The target is a DJ-1/PfpI domain-containing protein from Anaerolineae.

Target sequence: MTKSNNYIFVLWGHNFEEHIATTFITQFREAGLLVKVVGVTPGQISGAHGLILAPDLMLSRAMPLAAQAICVVIPAAGCNLTSLKNDPRLLEFFRLARSNGAKFVVGGLNEADFKHLELLSLAPEDVFIYPASDELVEFARQVVRLMVVMS

Starting minibinder: SSPRLEVEDEDGRLDRYILILPSDAFNPRGDDDDGREAFEEFKRLLEQFLAWIKRREARRRAQ

This is the structural model for those sequences.
Amino acid sequence: MTKSNNYIFVLWGHNFEEHIATTFITQFREAGLLVKVVGVTPGQISGAHGLILAPDLMLSRAMPLAAQAICVVIPAAGCNLTSLKNDPRLLEFFRLARSNGAKFVVGGLNEADFKHLELLSLAPEDVFIYPASDELVEFARQVVRLMVVMS
Amino acid sequence: SSPRLEVEDEDGRLDRYILILPSDAFNPRGDDDDGREAFEEFKRLLEQFLAWIKRREARRRAQ
């Protein structure tokens, strides 16, 4: 079979921002896009405000799908990303998604965190920085329109 | 196979939520009324969680 799917990945890790993650998940799924929530830290994963979100896949199980990514959302604003930058599986996941031309939706990451996640080599048109919460829904809708075109 | 939020109740206060997202079988391309109803319930439960965050933050600012 030569048919493949185009995936949207929403990463989920300890202390990630629930409002960001759930806004993108609901907007993408409402538009009929294929969304996978990917757990990037072990165990039961609680966001910064205590929502325990059960991912669709853990990272190791998401690896075979990474090269089909059209979008990767990293809702980690305000997180300490030091523990994630040393995970070679996560770095490989990003590399595979980049090789497919995926767009990366990020926020709150400082330049050092981007460099350690190897996202700093992305073209500026492939990185979108999500805004403050009062503008988030309109931003998410704009990303949805782009993903519908790409899918 | 429908999305739902499992609530951890502690002395009548919601301390945290558990949200179980649907599997890959929730296919938005299918004409699946059960899948659509489950997604609408998921959105409703998510609204409850977001309202809870706002109340929790308001209580903390009042301390």

All structures and binding effects described here are computed by a model, and none has been measured.

The first mutant makes four swaps in the binder's helix, Lys43Leu, Leu50Val, Arg56His and Glu57Asp, and its predicted effect is negative. Neither it nor the starting design can be placed reliably on the target, so there are no contacts to explain the drop. The starting design remains the parent, the best design so far and the one on which each new mutant is built.

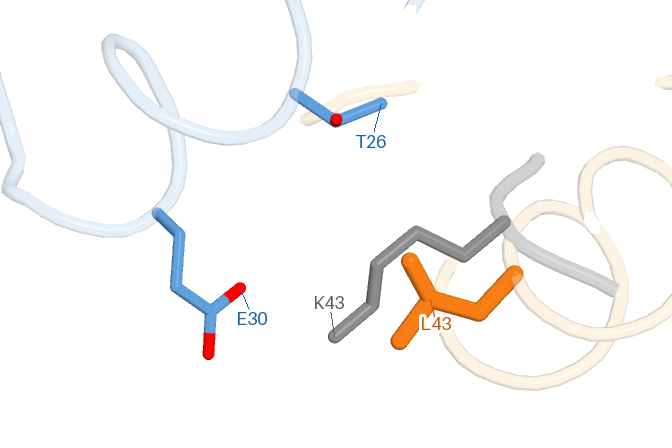
The binder's Lys43Leu swap near target Thr26 and Glu30, with the old side chain in gray, the new one in orange and target residues in blue. Throughout, dashed lines are the polar contacts of just the one model drawn; the description keeps to bonds found in a majority of the models.

With Glu40Ile, Phe42Tyr, Leu46Ile and Leu50Phe, the binder scores level with the parent. These swaps remove a charge from the helix and reshape several of its hydrophobic side chains, but the position of the binder stays uncertain, and none is kept.

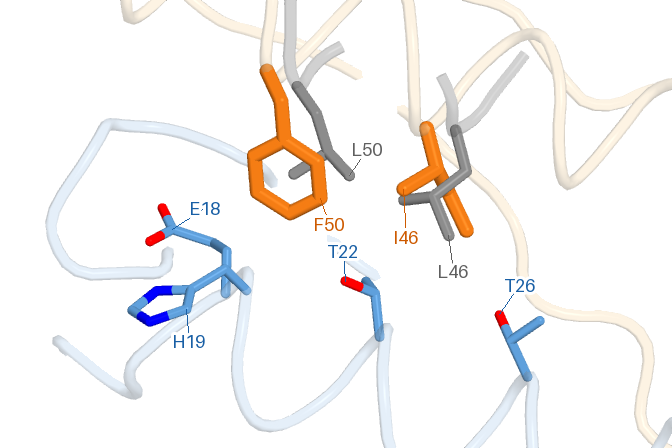
Binder swaps Leu50Phe and Leu46Ile, with target Glu18, His19, Thr22 and Thr26.

Leu19Met, in the binder's second strand, has a neutral predicted effect. Methionine is a more flexible hydrophobic residue of similar size, and the exchange brings no settled binding mode. Leucine stays.

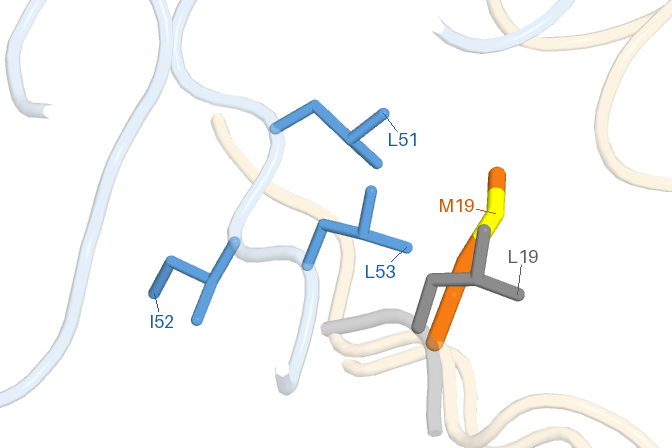
The binder's Leu19Met swap beside target Leu51, Ile52 and Leu53.

Ile18Val in that strand, combined with Phe49Asp in the helix, comes out behind in the prediction. Replacing an aromatic ring with a small charged group is the more drastic change, but without a dependable complex the loss cannot be traced to either swap. Both are dropped.

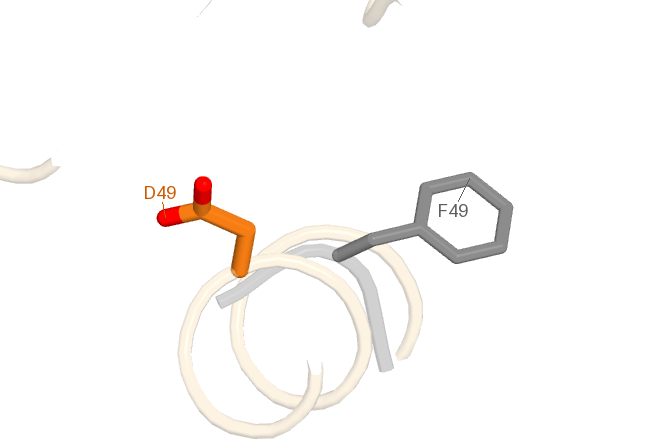
The binder's Phe49Asp swap, with the two binders superimposed and no target residue near enough to draw.

The loop swap Asn27Glu leaves the score essentially unchanged. It adds a negative charge between the binder's strand and helix, the model still cannot dock the binder with confidence, and the parent is retained.

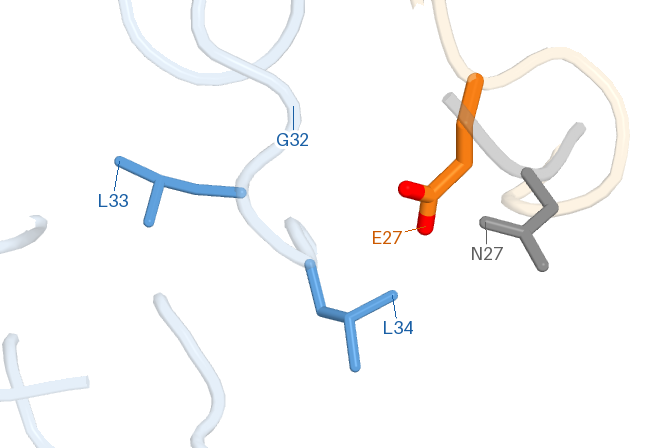
Asn27Glu on superimposed binders, with target Gly32, Leu33 and Leu34.

A mutant carrying Tyr17Asp, Pro28Met, Lys43Arg and Glu57Ser is inferior by the score and is discarded. Its changes are spread over strand, loop and helix, and with the placement still unresolved, contacts offer no explanation.

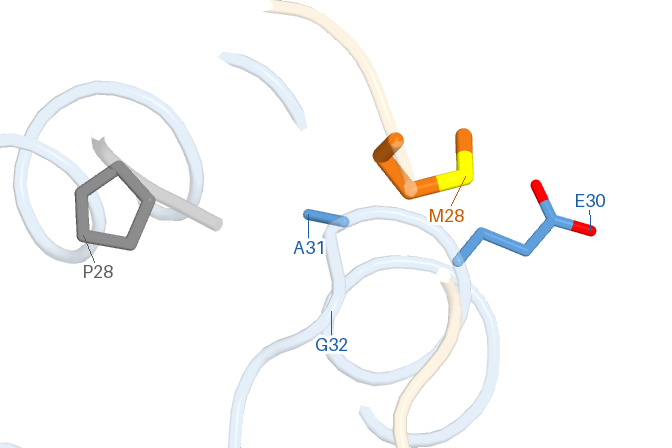
Pro28Met on superimposed binders, with target Glu30, Ala31 and Gly32.

Arg13Asp, Pro22Asp, Ser23Ala and Asp24Glu together come out even with the parent. The binder becomes more acidic, mostly in its loops and at the end of the second strand, without finding a definite site. The set is not carried forward.

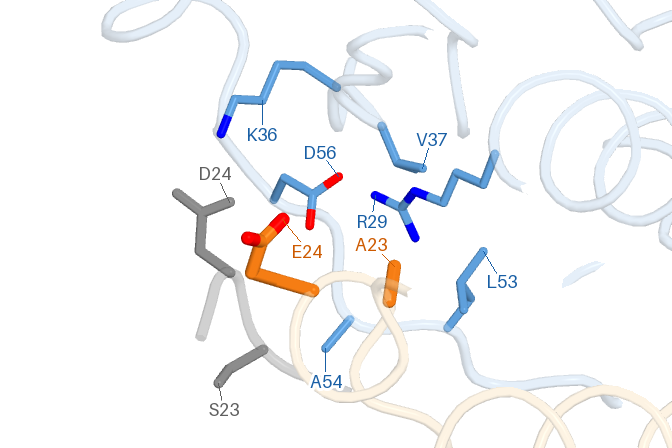
Ser23Ala and Asp24Glu on superimposed binders, with target Arg29, Lys36, Val37, Leu53, Ala54 and Asp56.

The helix pair Lys43Ile and Trp52Phe scores below the parent. One swap trades a charge for a branched hydrocarbon and the other shrinks an aromatic ring. No trustworthy interface is available to show which matters, and the starting design still stands.

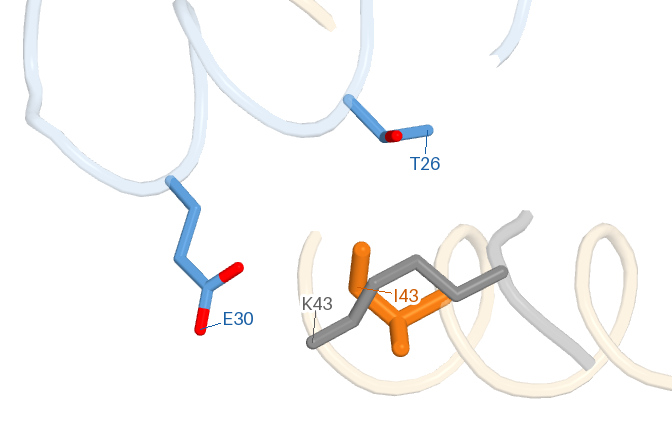
The binder's Lys43Ile swap, with target Thr26 and Glu30.

For Ile20Thr with Ile53Val the predicted effect is positive, and this mutant becomes the parent. The model now gives the binder a definite position. Val53, in the binder's helix, rests against His49 in a target loop, while Thr20, in the strand, makes no consistent contact with the target. Both swaps shorten the side chain and keep its β-branching. Slightly less bulk may let the binder settle, although the credit cannot be divided between them.

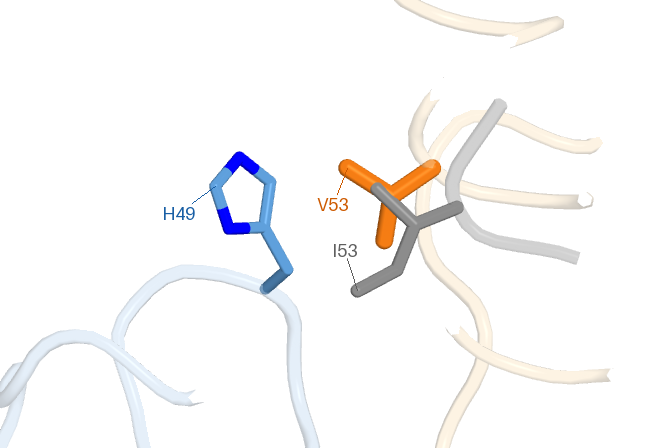
The binder's Ile53Val swap next to target His49.

Ser23Ala on its own ties with the new parent in the prediction. The loop serine only grazes target Asp56, and the alanine is similarly peripheral, brushing target Arg29, Lys36 and Asp56. The hydroxyl appears to contribute little in this arrangement, and the swap is not adopted.

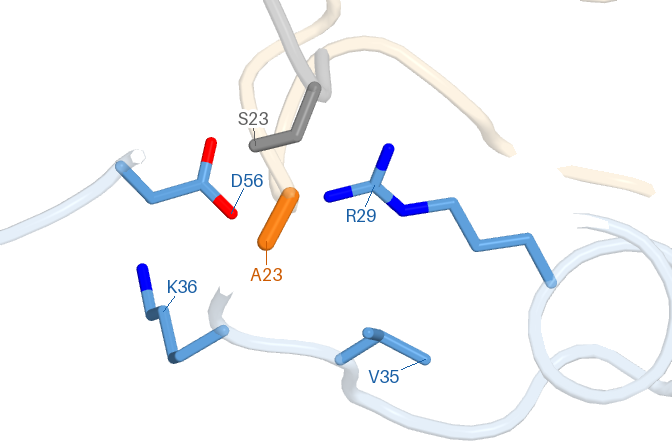
Ser23Ala on superimposed binders, with target Arg29, Val35, Lys36 and Asp56.

Arg16Ser, Asn27Trp, Phe49Leu and Glu57Asp put the binder far behind in the prediction. In the parent, binder Arg16 lies against target Gly50, and binder Phe49 is nestled among target Glu18, His49 and Leu51. Binder Glu57 just reaches target His49, and Asn27 has no regular partner. The mutant loses its defined placement altogether. Removal of the phenylalanine ring, which bridges a target helix and strand, is a plausible cause, but it is not tested alone. The parent is unchanged.

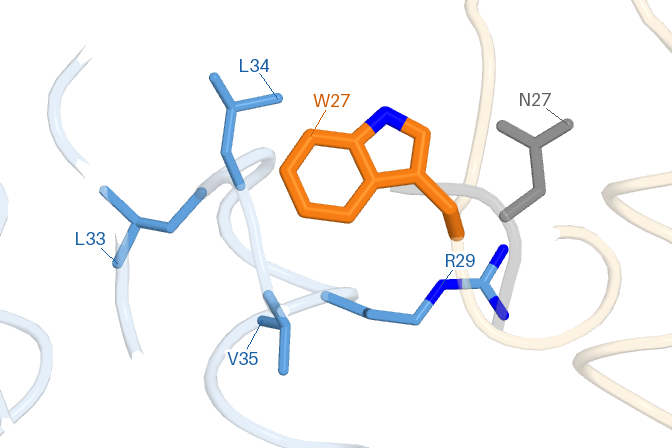
The binder's Asn27Trp swap, overlaid on the parent complex, with target Arg29, Leu33, Leu34 and Val35.

The combination of Pro22Asp, Ser23Ala, Phe26Leu and Gln48Arg is superior by the score, and all four swaps are carried forward. The binder shifts, and its loop engages the target more closely. Where Ser23 only skimmed target Asp56, Ala23 tucks against target Val37, Leu53 and Pro55, and its backbone forms hydrogen bonds with target Arg29 and the backbone of Ala54. Binder Phe26 had leaned on target Arg29. Leu26 instead lies along Thr22, Ile25 and Thr26 of the target helix and offers its backbone to that arginine. Binder Asp22 only lightly meets target Leu53 and Ala54, and Arg48, like the glutamine before it, has no lasting contact.

Elsewhere, binder Asn27 takes the place of Phe39 against target Arg29, and binder Phe49 reaches target Gly50 as Arg16 leaves it. Because Ser23Ala alone was neutral, the alanine's snug fit probably depends on the accompanying swaps. Removing the proline or slimming residue 26 could each let the loop reseat.

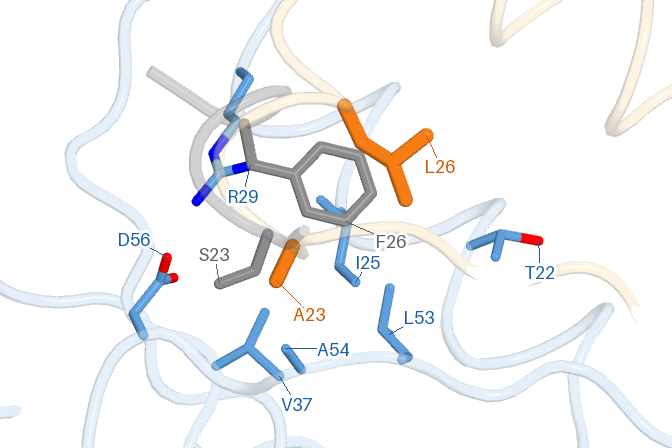
Binder swaps Ser23Ala and Phe26Leu, with target Thr22, Ile25, Arg29, Val37, Leu53, Ala54 and Asp56.

Leu21Ala scores far above the parent and replaces it. Residue 21 lies in the binder's second strand, where its backbone is hydrogen-bonded to the backbone of target Ile52 and Ala54, pairing the strands as in a β-sheet. The leucine also presses its side chain against target Leu51. Alanine gives up that contact while keeping the backbone bonds, and binder Trp52 gains a contact with target His49. Since this is a single swap, the large gain belongs to it. A likely reading is that leucine crowds the junction and a methyl group lets the strand and helix seat more comfortably, so a hydrophobic contact is not always worth its bulk.

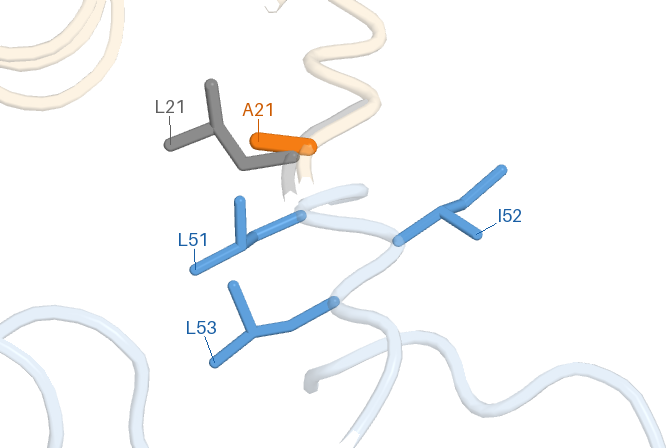
The binder's Leu21Ala swap beside target Leu51, Ile52 and Leu53.

The predicted effect of Ile18Leu, Leu19Ile, Leu26Lys and Leu46Ile is strongly negative. The binder strand slips along its partner. Residue 18 moves from target Ile52 to Ala54, while residue 19 trades backbone bonds with target Gly50 and Ile52 for bonds with Ile52 and Ala54, its side chain passing from target Leu51 to Leu53. Binder Thr20 and Ala21 lose their hold on target Ile52.

In the loop, Lys26 keeps none of the leucine's contacts with target Thr22, Ile25 and Arg29, and binder Ala23 loses its bond to that arginine. Binder Ile46 still meets target Thr22, and new contacts from binder Tyr17 and Phe39 evidently do not compensate. Lysine seems a poor match for a partly hydrophobic patch beside an arginine, though the altered branching in the strand could also drive the slip. All four swaps are rejected.

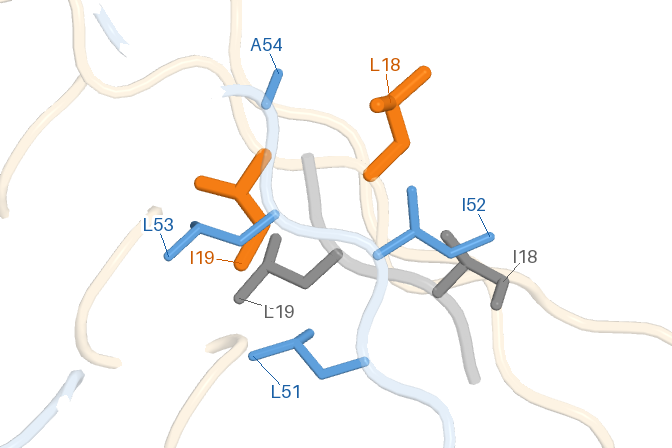
Leu19Ile and Ile18Leu on superimposed binders, with target Leu51, Ile52, Leu53 and Ala54.

Leu19Ile, Phe49Tyr, Val53Leu and Arg56Leu yield a mutant that is far inferior by the score. Binder Ile19 keeps its contact with target Leu51 and its backbone bond to Ile52, but loses the bond to Gly50. Binder Tyr49 touches target His49 and hydrogen-bonds to its backbone, yet abandons the phenylalanine's contacts with Glu18, Gly50 and Leu51. The binder's Leu53 meets target His49 as valine did, and residue 56 stays clear of the interface. In the binder loop, Leu26 replaces Pro28 against target Thr26. The new hydrogen bond appears a poor exchange for the lost ring packing and strand pairing, although no swap is isolated, and the parent is kept.

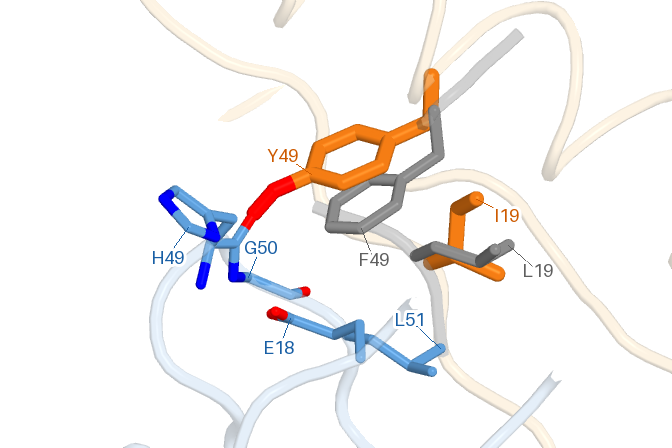
Binder swaps Phe49Tyr and Leu19Ile, with target Glu18, His49, Gly50 and Leu51.

Tyr17Pro with Ile18Val scores below the parent and is set aside. The direct contacts hardly change: binder residue 17 remains at the fringe of target His49 and Gly50, and valine sits on target Ile52 as isoleucine did. Further away, binder Trp52 loses target His49, while binder Asp24 moves away from the like charge of target Asp56. Proline lacks an amide hydrogen and restricts the backbone, so it may distort the strand just ahead of the paired segment.

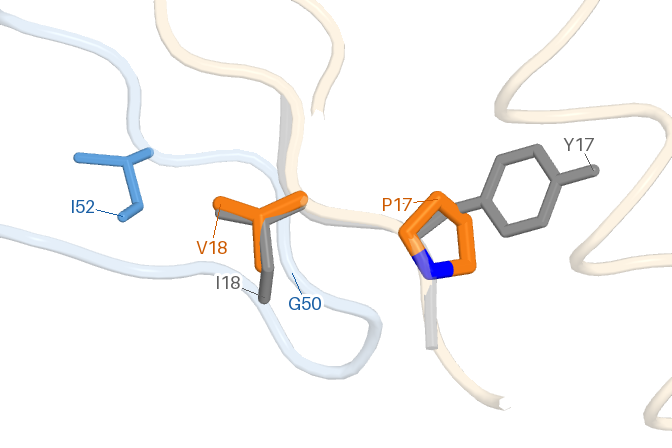
Binder swaps Ile18Val and Tyr17Pro, with target Gly50 and Ile52.

When Ile18Val is paired with Leu50Asp, the mutant comes out far behind in the prediction. Binder Val18 still contacts target Ile52. In the binder helix, Leu50 had rested against target His19, and the aspartate hydrogen-bonds to it instead. The whole binder shifts, breaking the backbone bonds from binder Leu19 to target Gly50 and from binder Ala21 to target Ile52, and pulling binder Thr20 off Ile52. Binder Ala23 gains a bond to target Asp56 and Phe39 reaches target Glu30, but binder Asp22 also ends up near the negative charge of Asp56. The previous mutant carried Val18 without this rearrangement, which casts suspicion on the charge introduced into the helix's hydrophobic face. Neither swap is kept.

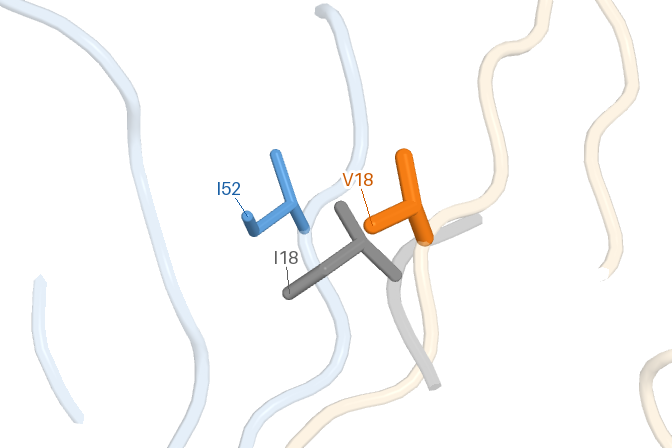
Ile18Val on superimposed binders, with target Ile52.

Alone, Tyr17Pro has a negative predicted effect. Tyrosine and proline both make only glancing contact with target His49 and Gly50, but binder Trp52 again loses His49, and binder Asp24 again moves away from target Asp56. The proline is therefore enough to produce the changes seen when it accompanied Ile18Val. Its cost probably arises through the shape of the binder's strand, and tyrosine is retained.

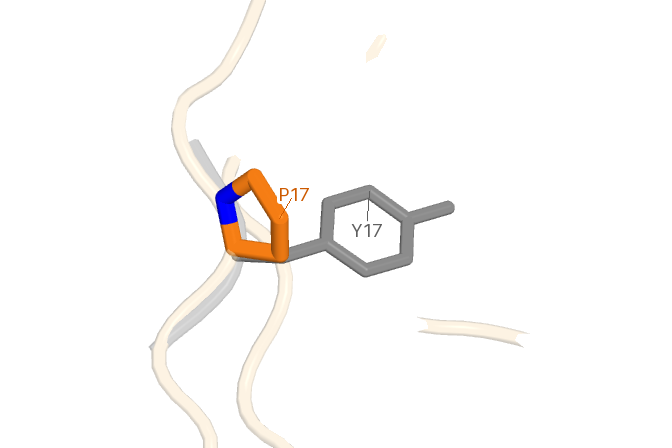
The binder's Tyr17Pro swap, with no target residue close enough to be drawn.

Asp24Trp, Phe42His, Phe49His and Val53Tyr together score far below the parent, and the model no longer finds a reliable complex. In the parent, the backbone of binder Asp24 bonds to target Asp56 despite their like charges. Binder Phe42 covers target Leu53, binder Phe49 spans target Glu18, His49, Gly50 and Leu51, and binder Val53 adjoins target His49. Smaller, polar histidines probably cannot replace the phenylalanine packing, and the bulky tryptophan and tyrosine may add crowding. The individual contributions are unresolved, and the mutant is discarded.

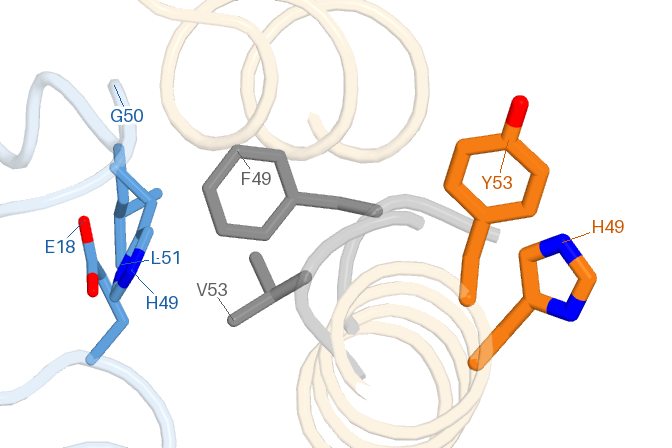
Binder swaps Phe49His and Val53Tyr, overlaid on the parent complex, with target Glu18, His49, Gly50 and Leu51.

The best design overall is thus the Leu21Ala mutant, which also carries Ile20Thr, Pro22Asp, Ser23Ala, Phe26Leu, Gln48Arg and Ile53Val. It scores far above the starting design, and its interface is predicted with confidence.

Final sequence: SSPRLEVEDEDGRLDRYILTADADALNPRGDDDDGREAFEEFKRLLERFLAWVKRREARRRAQ

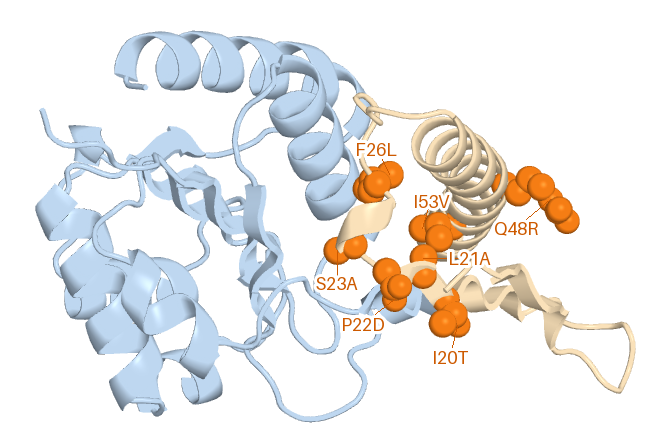
The whole final complex, with the target in pale blue, the binder in pale orange and the side chains that differ from the start as orange spheres.

Against this target, the predictions favor a binder strand that pairs backbone to backbone with target Gly50, Ile52 and Ala54, here through binder residues 19, 21 and 23. Leucine suits position 19, against target Leu51, while Ile18 and Thr20 flank target Ile52. The clearest preference is for a small side chain at position 21. Alanine also fits at position 23 once the loop is seated. That loop follows the target helix, with an aliphatic Leu26 on target Thr22 and Ile25, backbone bonds to target Arg29, and binder Asn27, Pro28 and Arg29 extending the contact toward target Glu30 and Gly32.

The binder helix is favored when it presents a hydrophobic face: Phe42 on target Leu53, Leu46 on Thr22, Leu50 on His19, Phe49 between Glu18 and Leu51, and Trp52 and a compact Val53 at target His49. Single swaps argue against bulk at binder position 21 and proline at 17. Less directly, since the swaps came in groups, the predictions disfavor charge at 26 or 50, isoleucine at 19, and replacement of Phe49. New hydrogen bonds are not predicted to pay when they come at the expense of this packing or of the strand pairing.